Mutational analysis of a minibinder against a serine/threonine protein kinase domain protein

The target was a serine/threonine protein kinase domain protein, and the sequence used may represent one domain of it. The site combined a helix in the middle of the chain, a nearby loop and the C-terminal segment.

Target sequence: MSMAYMRLSVADFYDLKKGKVLGRNYRVLEYLGSGWEGEVYKVEERKTGIIRAAKLFYHRKANGENPHIHYAKKLYKLRKCPIVIQYHFHDIIYLKKKKIDFLVSDFVDGEVLSSYIARQKGKRLLPFEALHLLYALTQGVEQIHFQGEYHGDIHSENIMVKKKGLGFEVHLIDLLHLGSPTKDKIQQDVYDLINIFYEMIGGATGYRYCNPHIKQFVLGRKHNLIREQFNTAGHLRLHLENIEWD

Starting binder sequence: MKRKKITNGEIFEIIRRVMKEAEYYGPEAERILEKMVEALDRGDIDAFYDYKDLHERVVERYKRR

Computed backbone of the complex, before any changes:
Amino acid sequence: MSMAYMRLSVADFYDLKKGKVLGRNYRVLEYLGSGWEGEVYKVEERKTGIIRAAKLFYHRKANGENPHIHYAKKLYKLRKCPIVIQYHFHDIIYLKKKKIDFLVSDFVDGEVLSSYIARQKGKRLLPFEALHLLYALTQGVEQIHFQGEYHGDIHSENIMVKKKGLGFEVHLIDLLHLGSPTKDKIQQDVYDLINIFYEMIGGATGYRYCNPHIKQFVLGRKHNLIREQFNTAGHLRLHLENIEWD
Amino acid sequence: MKRKKITNGEIFEIIRRVMKEAEYYGPEAERILEKMVEALDRGDIDAFYDYKDLHERVVERYKRR
């Protein structure tokens, strides 16, 4: 196997150091990661000690639209959806005379689902555990859709999990897609949920040997079959609830 | 026949209740919950019900103390 190809560069990396004060009220504790919209840091609210997450945006356009403001409004709109990280604060800072927007939200104490799966025996979850987690995700996505929003990029690296007994605390992150949810967007979120379940049980091998009562709704991951069967997250949720065991 | 049909919705409710009680009654109850899930993973509903009944007996024993 040749050297792994690096997919991301650090072209606009701000590289804030531990101890850096952000917007007067927050102190940087730790770099958490980056994507193409910006970088995320673990921060401490200085007066209270409360731990938060701060996302610094890479300004990528100059047409007067501020996508970070639309994102903040989306998070606020979804504030009653427990699966969505809560928005708290938005402000600016100056770095090298450049104006940088940052957004403060809840810090989620957990790990991304992809990492959680990778460290399990066999690199898969037990099928009922995966089903239980899918059910929680489906309920959360249904709530998001009910509020007139959608995710648009559901995958195991955008899901944060923390195990609690046989259950999970679950959060979706990076709800960065804007605009009204079309029928196709809703259906894509539902398809992505089913694809997550397939990943959780170990892909083709796990699917082959999985209990039929648990796996039948996967429909071979055929996109058009899934779209016909499950128009909405609610349809999937009801189906999951009504599967009979004998 | 003694086997009963059960839906995933009913299973989710049973599991939620058992998890809550296992948190209160500790390792013995947690081991029984693990067995219930193992039974579900292999499709053995009779075993699932057997372990559910065992869990109820454990809870009843603690309540009598």

The binder had 65 residues and three helices. Its N-terminal loop and the start of helix 1 formed backbone hydrogen bonds with target E241, I243 and W245, while its hydrophobic side chains covered target F128, L166 and W245. All structures and outcomes here were computed, and no affinity was measured. Each round added mutations to the baseline, the best design up to that point.

Round 1 made E34R and D41N in helix 2. E34 had no stable contact, while D41 touched target P127 and hydrogen-bonded to the F128 backbone. The pair scored above the starting design and became the baseline. R34 reached target L166, and N41 kept the hydrogen bond while resting against L126 and F128. The added packing, or less negative charge near target E129, may have helped.

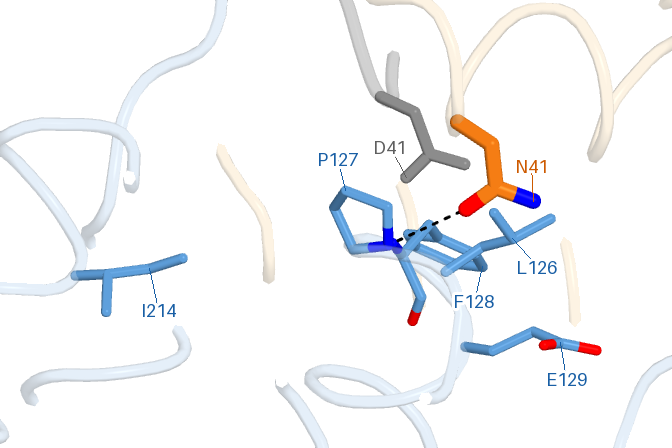
D41N beside target L126, P127 and F128, with the old side chain gray, the new one orange and target residues blue. In every panel, a dashed line is a polar contact in that particular model; some don't hold up in repeat predictions, and the text doesn't count them.

Round 2 combined I6V, at a loop position bonded to the target W245 backbone, with F12W in helix 1, where F12 contacted target F128, L131, H132 and Y135. Predicted binding was weaker, and neither was kept. V6 preserved the bond, while W12 exchanged H132 for L240 and E241, and binder I11 lost F128. The larger ring may have disturbed neighboring packing.

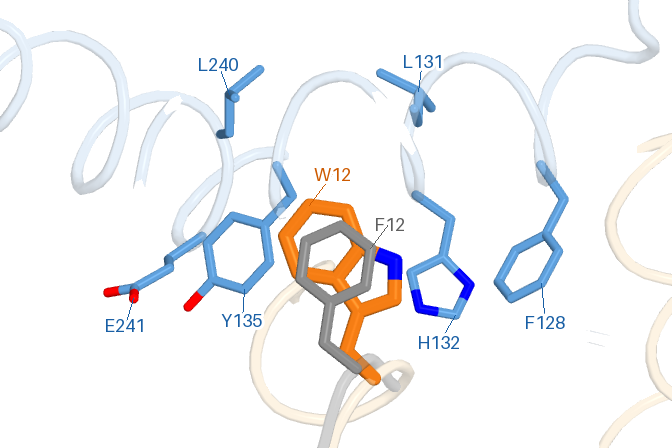
F12W among target F128, L131, H132 and Y135.

Round 3 introduced I6M and N8G. I6 made its backbone bond, and N8, at the start of helix 1, hydrogen-bonded to target L240, I243 and W245. The pair was predicted to be advantageous and was adopted. M6 kept its bond, G8 bonded to the target E241 and I243 backbones, and binder T7 and F12 gained E241 and L240, respectively. Removing a side chain possibly let the backbones fit more closely.

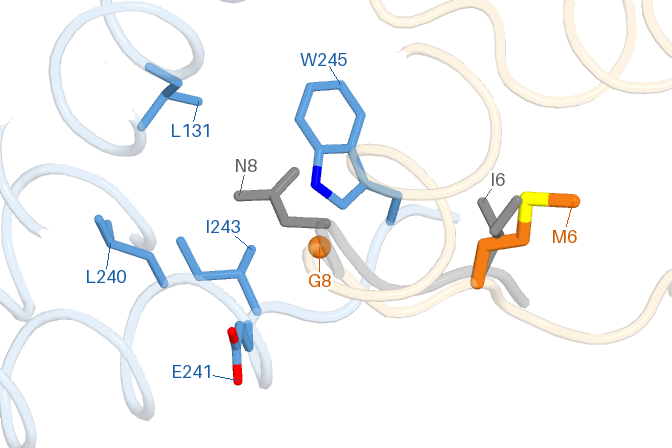
N8G and I6M near target E241, I243 and W245.

Round 4 tested M6V, G9E, F12M and L40A. M6 and G9 bonded to the target backbone, F12 lay against target F128, H132, Y135 and L240, and L40 in helix 2 covered F128 and W245. The variant scored far below the baseline and was discarded. It could not be placed reliably on the target, so lost hydrophobic bulk and repulsion from target E241 were only possible explanations.

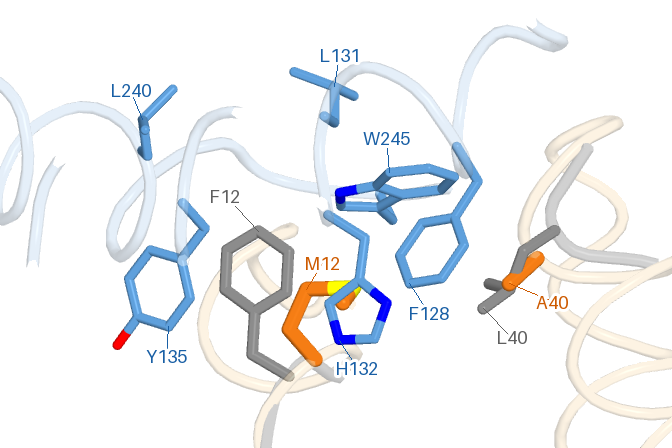
F12M and L40A laid onto the earlier design's pose, near target F128, Y135 and W245.

Round 5 paired K5R with I11V. K5, in the N-terminal loop, formed salt bridges with target E244 and D246, and I11 in helix 1 touched F128 and W245. The modelled interaction became much weaker, and the baseline stood. R5 retained the salt bridges and V11 the aromatic partners, so the contacts did not explain the decline.

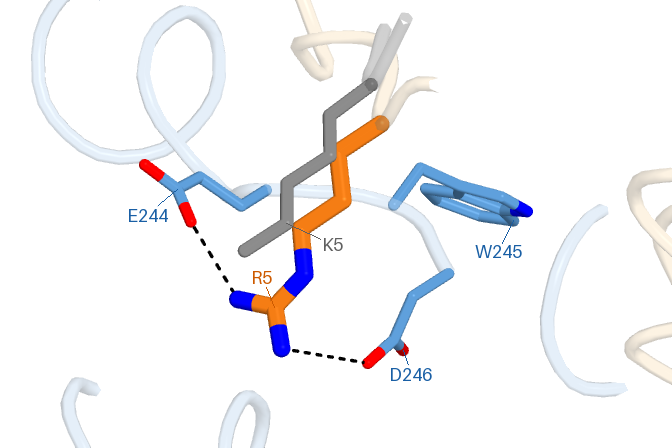
K5R beside target E244 and D246.

Round 6 replaced the same salt-bridging lysine and packing isoleucine through K5N and I11Y. This variant was inferior by the score and was dropped. N5 touched target D246 without a salt bridge. Y11 bonded to the target F128 backbone, but binder F12 and I15 lost that residue, suggesting crowding as well as a cost from the missing charge.

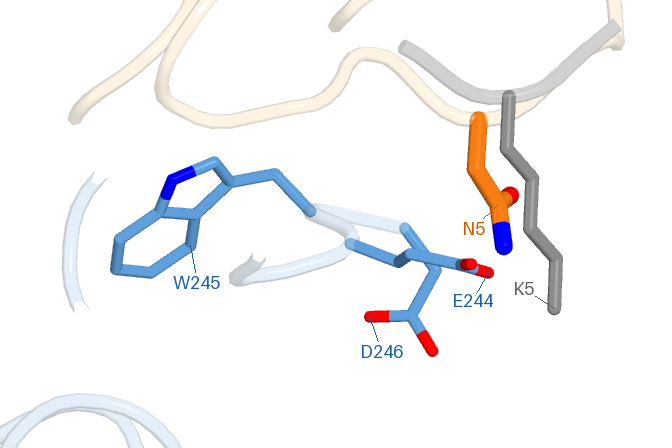
K5N near target E244, W245 and D246.

Round 7 made R16D in helix 1, where R16 had no lasting contact, and G43N in the loop after helix 2, where G43 grazed target D246. Predicted binding was stronger, and both were carried forward. D16 hydrogen-bonded to target H132, binder M19 also reached H132, and N43 only brushed W245. A short carboxylate plausibly suited the histidine better than arginine, although the mutations were not separated.

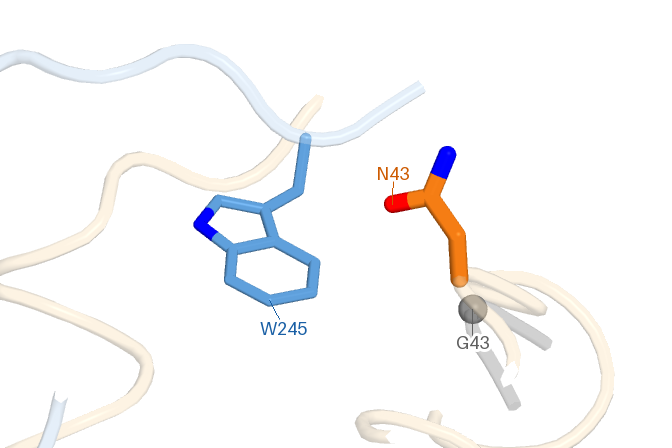
G43N near target W245.

Round 8 combined K5Y, M19Q and N41E. K5 paired with target E244 and D246, M19 in helix 1 touched H132 and G167, and N41 bonded to the F128 backbone. The set was predicted to be damaging and was rejected. Q19 and E41 added hydrogen bonds to the backbones of target L166 and E129, respectively, but Y5 formed no salt bridges. Less favorable charge near the target's acidic residues may have outweighed the new bonds.

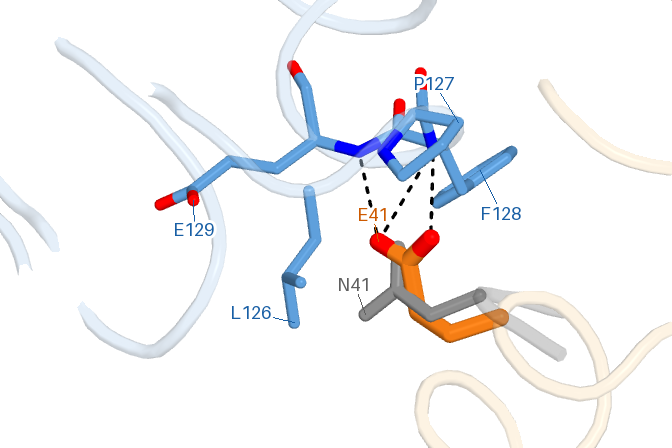
N41E beside target P127, F128 and E129.

Round 9 introduced K5A, D16H, E30L and L40K. K5 held its salt bridges, D16 bonded to target H132, L40 covered F128 and W245, and E30 in helix 2 had no consistent partner. Predicted binding was far weaker, leaving the baseline in place. No dependable arrangement of the complex emerged. A lysine facing aromatic rings could have been costly, as could the removal of the K5 charge.

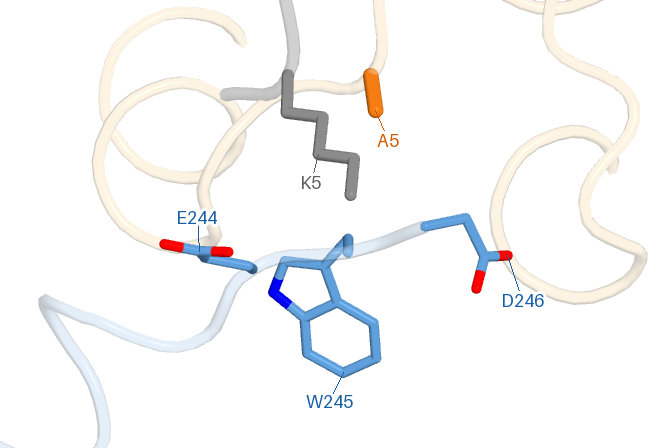
K5A near target E244 and D246.

Round 10 altered helix 2 with L33I, R34V and N41T. L33 and R34 leaned on target L166, and N41 contacted L126 through F128. The variant scored far below the baseline and was set aside. Its position on the target was uncertain, so contacts offered no explanation. The new residues were all beta-branched, which may have destabilized the helix.

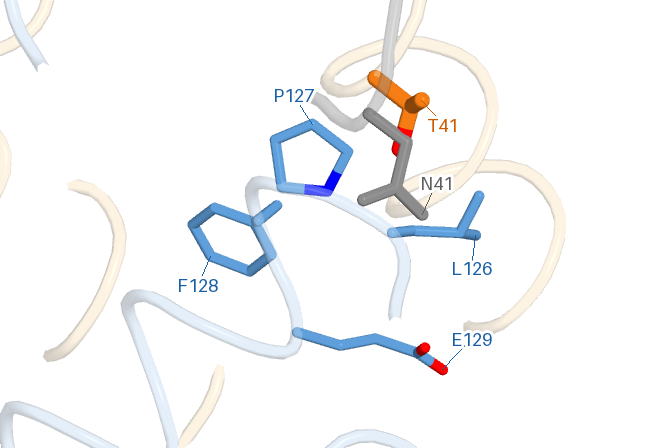
N41T beside target L126, P127 and F128.

Round 11 tested T7R, M19I, V37I and L54I. Loop residue T7 lightly touched the target's C-terminal segment, M19 contacted H132 and G167, V37 in helix 2 met L166, and L54 in helix 3 had no stable contact. The modelled interaction grew stronger, giving a new baseline. R7 hydrogen-bonded to target N242 and formed a salt bridge with E244. I19 kept G167, I37 kept L166 and I54 gained nothing, making the arginine a plausible but unproven contributor.

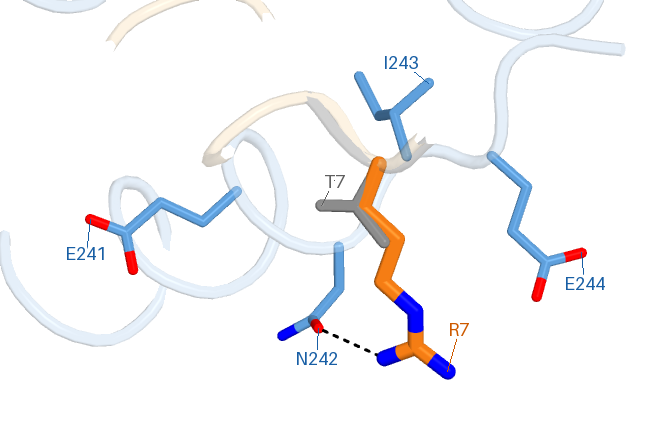
T7R near target N242 and E244.

Round 12 made R7T, G8L, N41S and N43G. R7 engaged target N242 and E244, G8 and N41 bonded to the target backbone, and N43 skimmed W245. The set was predicted to be tolerated, with little net change, and was not adopted. L8 packed against target F128, L131, I243 and W245, and S41 kept the F128 bond, but the E244 salt bridges disappeared. Gains and losses may have balanced.

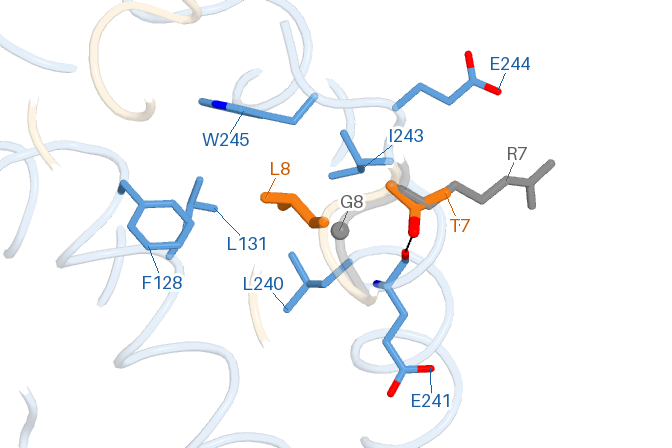
G8L and R7T among target L131, E241, I243 and W245.

Round 13 combined G9N, E23D, L40M and N41D. G9 bonded to target E241, E23 in helix 1 grazed K164, L40 covered F128 and W245, and N41 bonded to the F128 and E129 backbones. The variant scored below the baseline and was dropped. N9 and M40 kept their predecessors' partners, D23 had no steady partner, and D41 lost L126 and the E129 bond. An acid near target E129 may again have been unfavorable.

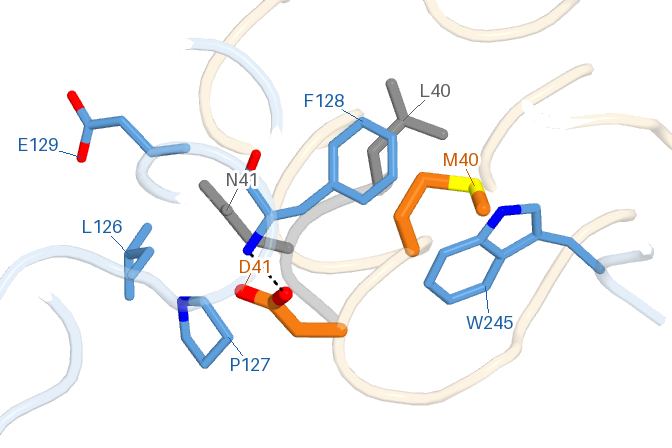
N41D and L40M beside target F128, E129 and W245.

Round 14 introduced K4S and D44E at loop positions without persistent target contacts. Predicted binding was essentially unchanged, and the baseline was retained. Neither new residue engaged the target, consistent with both lying outside the interface.

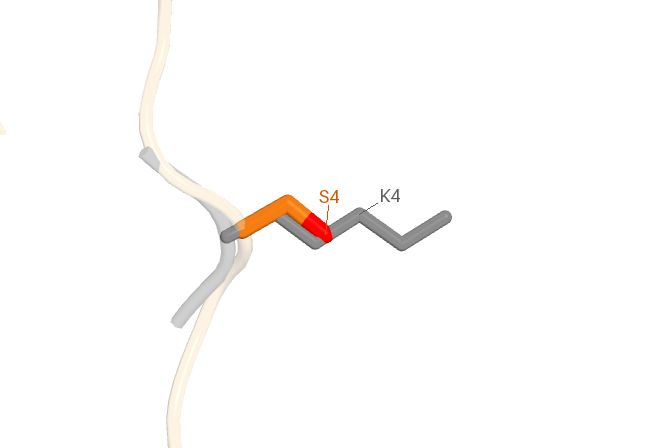
K4S, with no target residue close enough to draw.

Round 15 tested R7T and G8L with I19L. R7 engaged target N242 and E244, G8 bonded to E241 and I243, and I19 touched G167. The variant was markedly inferior by the score and was rejected. L8 packed against target L131, I243 and W245, L19 added L166, and the E244 salt bridges again vanished. The contrast with round 12 implicated either I19L or the absence of N41S and N43G, but the contacts did not resolve which.

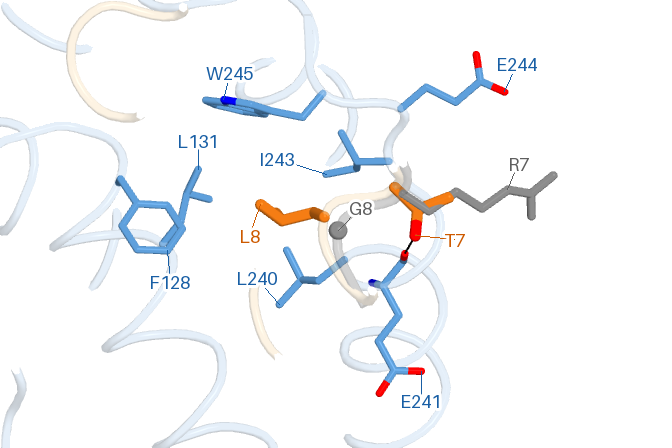
G8L and R7T near target I243, E244 and W245.

Round 16 paired D44E with I45L. D44 had no regular partner, while I45 in helix 3 rested on target W245 and D246. The pair scored about level with the baseline and was not kept. E44 remained unengaged and L45 made the same contacts, suggesting that either aliphatic side chain could serve there.

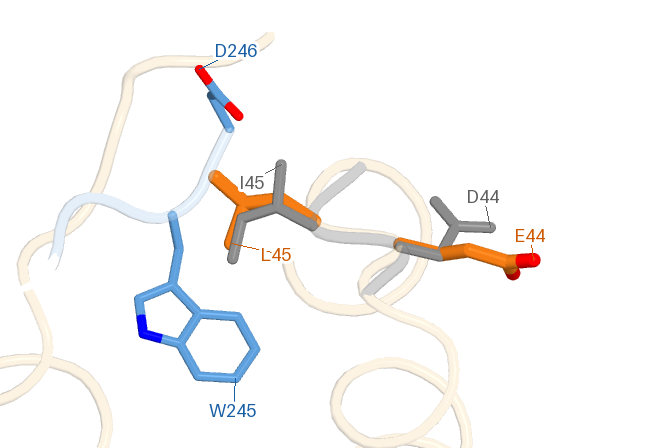
I45L and D44E beside target W245 and D246.

Round 17 made L33A, Y49Q and K52L. L33 contacted target L166, whereas Y49 and K52 in helix 3 had no stable target contacts. The combination was superior by the score and became the baseline. A33 only brushed L166, binder I19 now packed against it, and Q49 and L52 stayed off the interface. Alanine may have allowed repacking around L166, though effects on the binder's own fold were also possible.

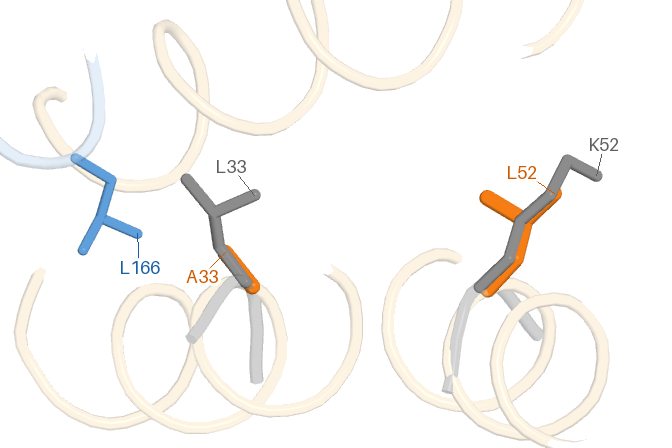
L33A and K52L, shown with target L166.

Round 18 introduced D16E and L40Y, where D16 bonded to target H132 and L40 covered F128 and W245. The modelled interaction weakened, and both were rejected. E16 lost the histidine bond, Y40 traded W245 for L131, and binder I11 and F12 lost F128. The longer acid and bulkier ring probably fitted the local geometry less well.

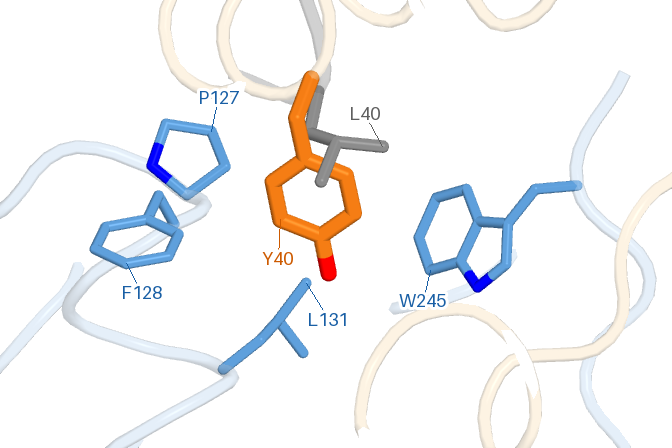
L40Y among target F128, L131 and W245.

The best design came from round 17. It scored far above the start, had a confidently predicted interface, and carried I6M, T7R, N8G, R16D, M19I, L33A, E34R, V37I, D41N, G43N, Y49Q, K52L and L54I.

Final binder sequence: MKRKKMRGGEIFEIIDRVIKEAEYYGPEAERIARKMIEALNRNDIDAFQDYLDIHERVVERYKRR

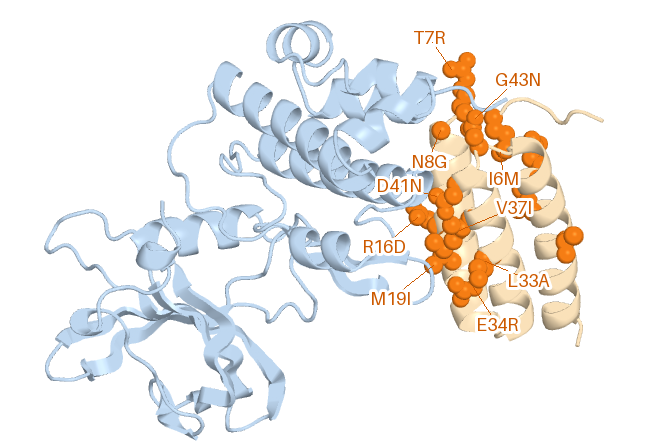
The final complex, with the target pale blue, the binder pale orange and side chains that differ from the start as orange spheres.

Overall, the predictions favored a hydrophobic center, with binder I11, F12, I15, L40 and an aliphatic residue at 45 covering the surface around target F128 and W245. Binder I19, E30, R34 and I37 surrounded target L166, alongside a small residue at 33. Binder positions 6, 8 and 9 held the target's C-terminal segment through backbone hydrogen bonds, with glycine at 8 and 9 in the best design. At the edges, the predictions preferred K5 and R7 near target E244 and D246, a short acid at 16 facing H132, and a neutral hydrogen-bonding residue such as asparagine at 41.

The predictions disfavored variants that replaced binder K5, I11, F12 or L40, added a side chain at 9, placed an acid at 41, or added several beta-branched residues to helix 2 at once. Leucine at 8 was tolerated in only one of its two combinations. Because every round changed multiple residues, these positional preferences remained inferences.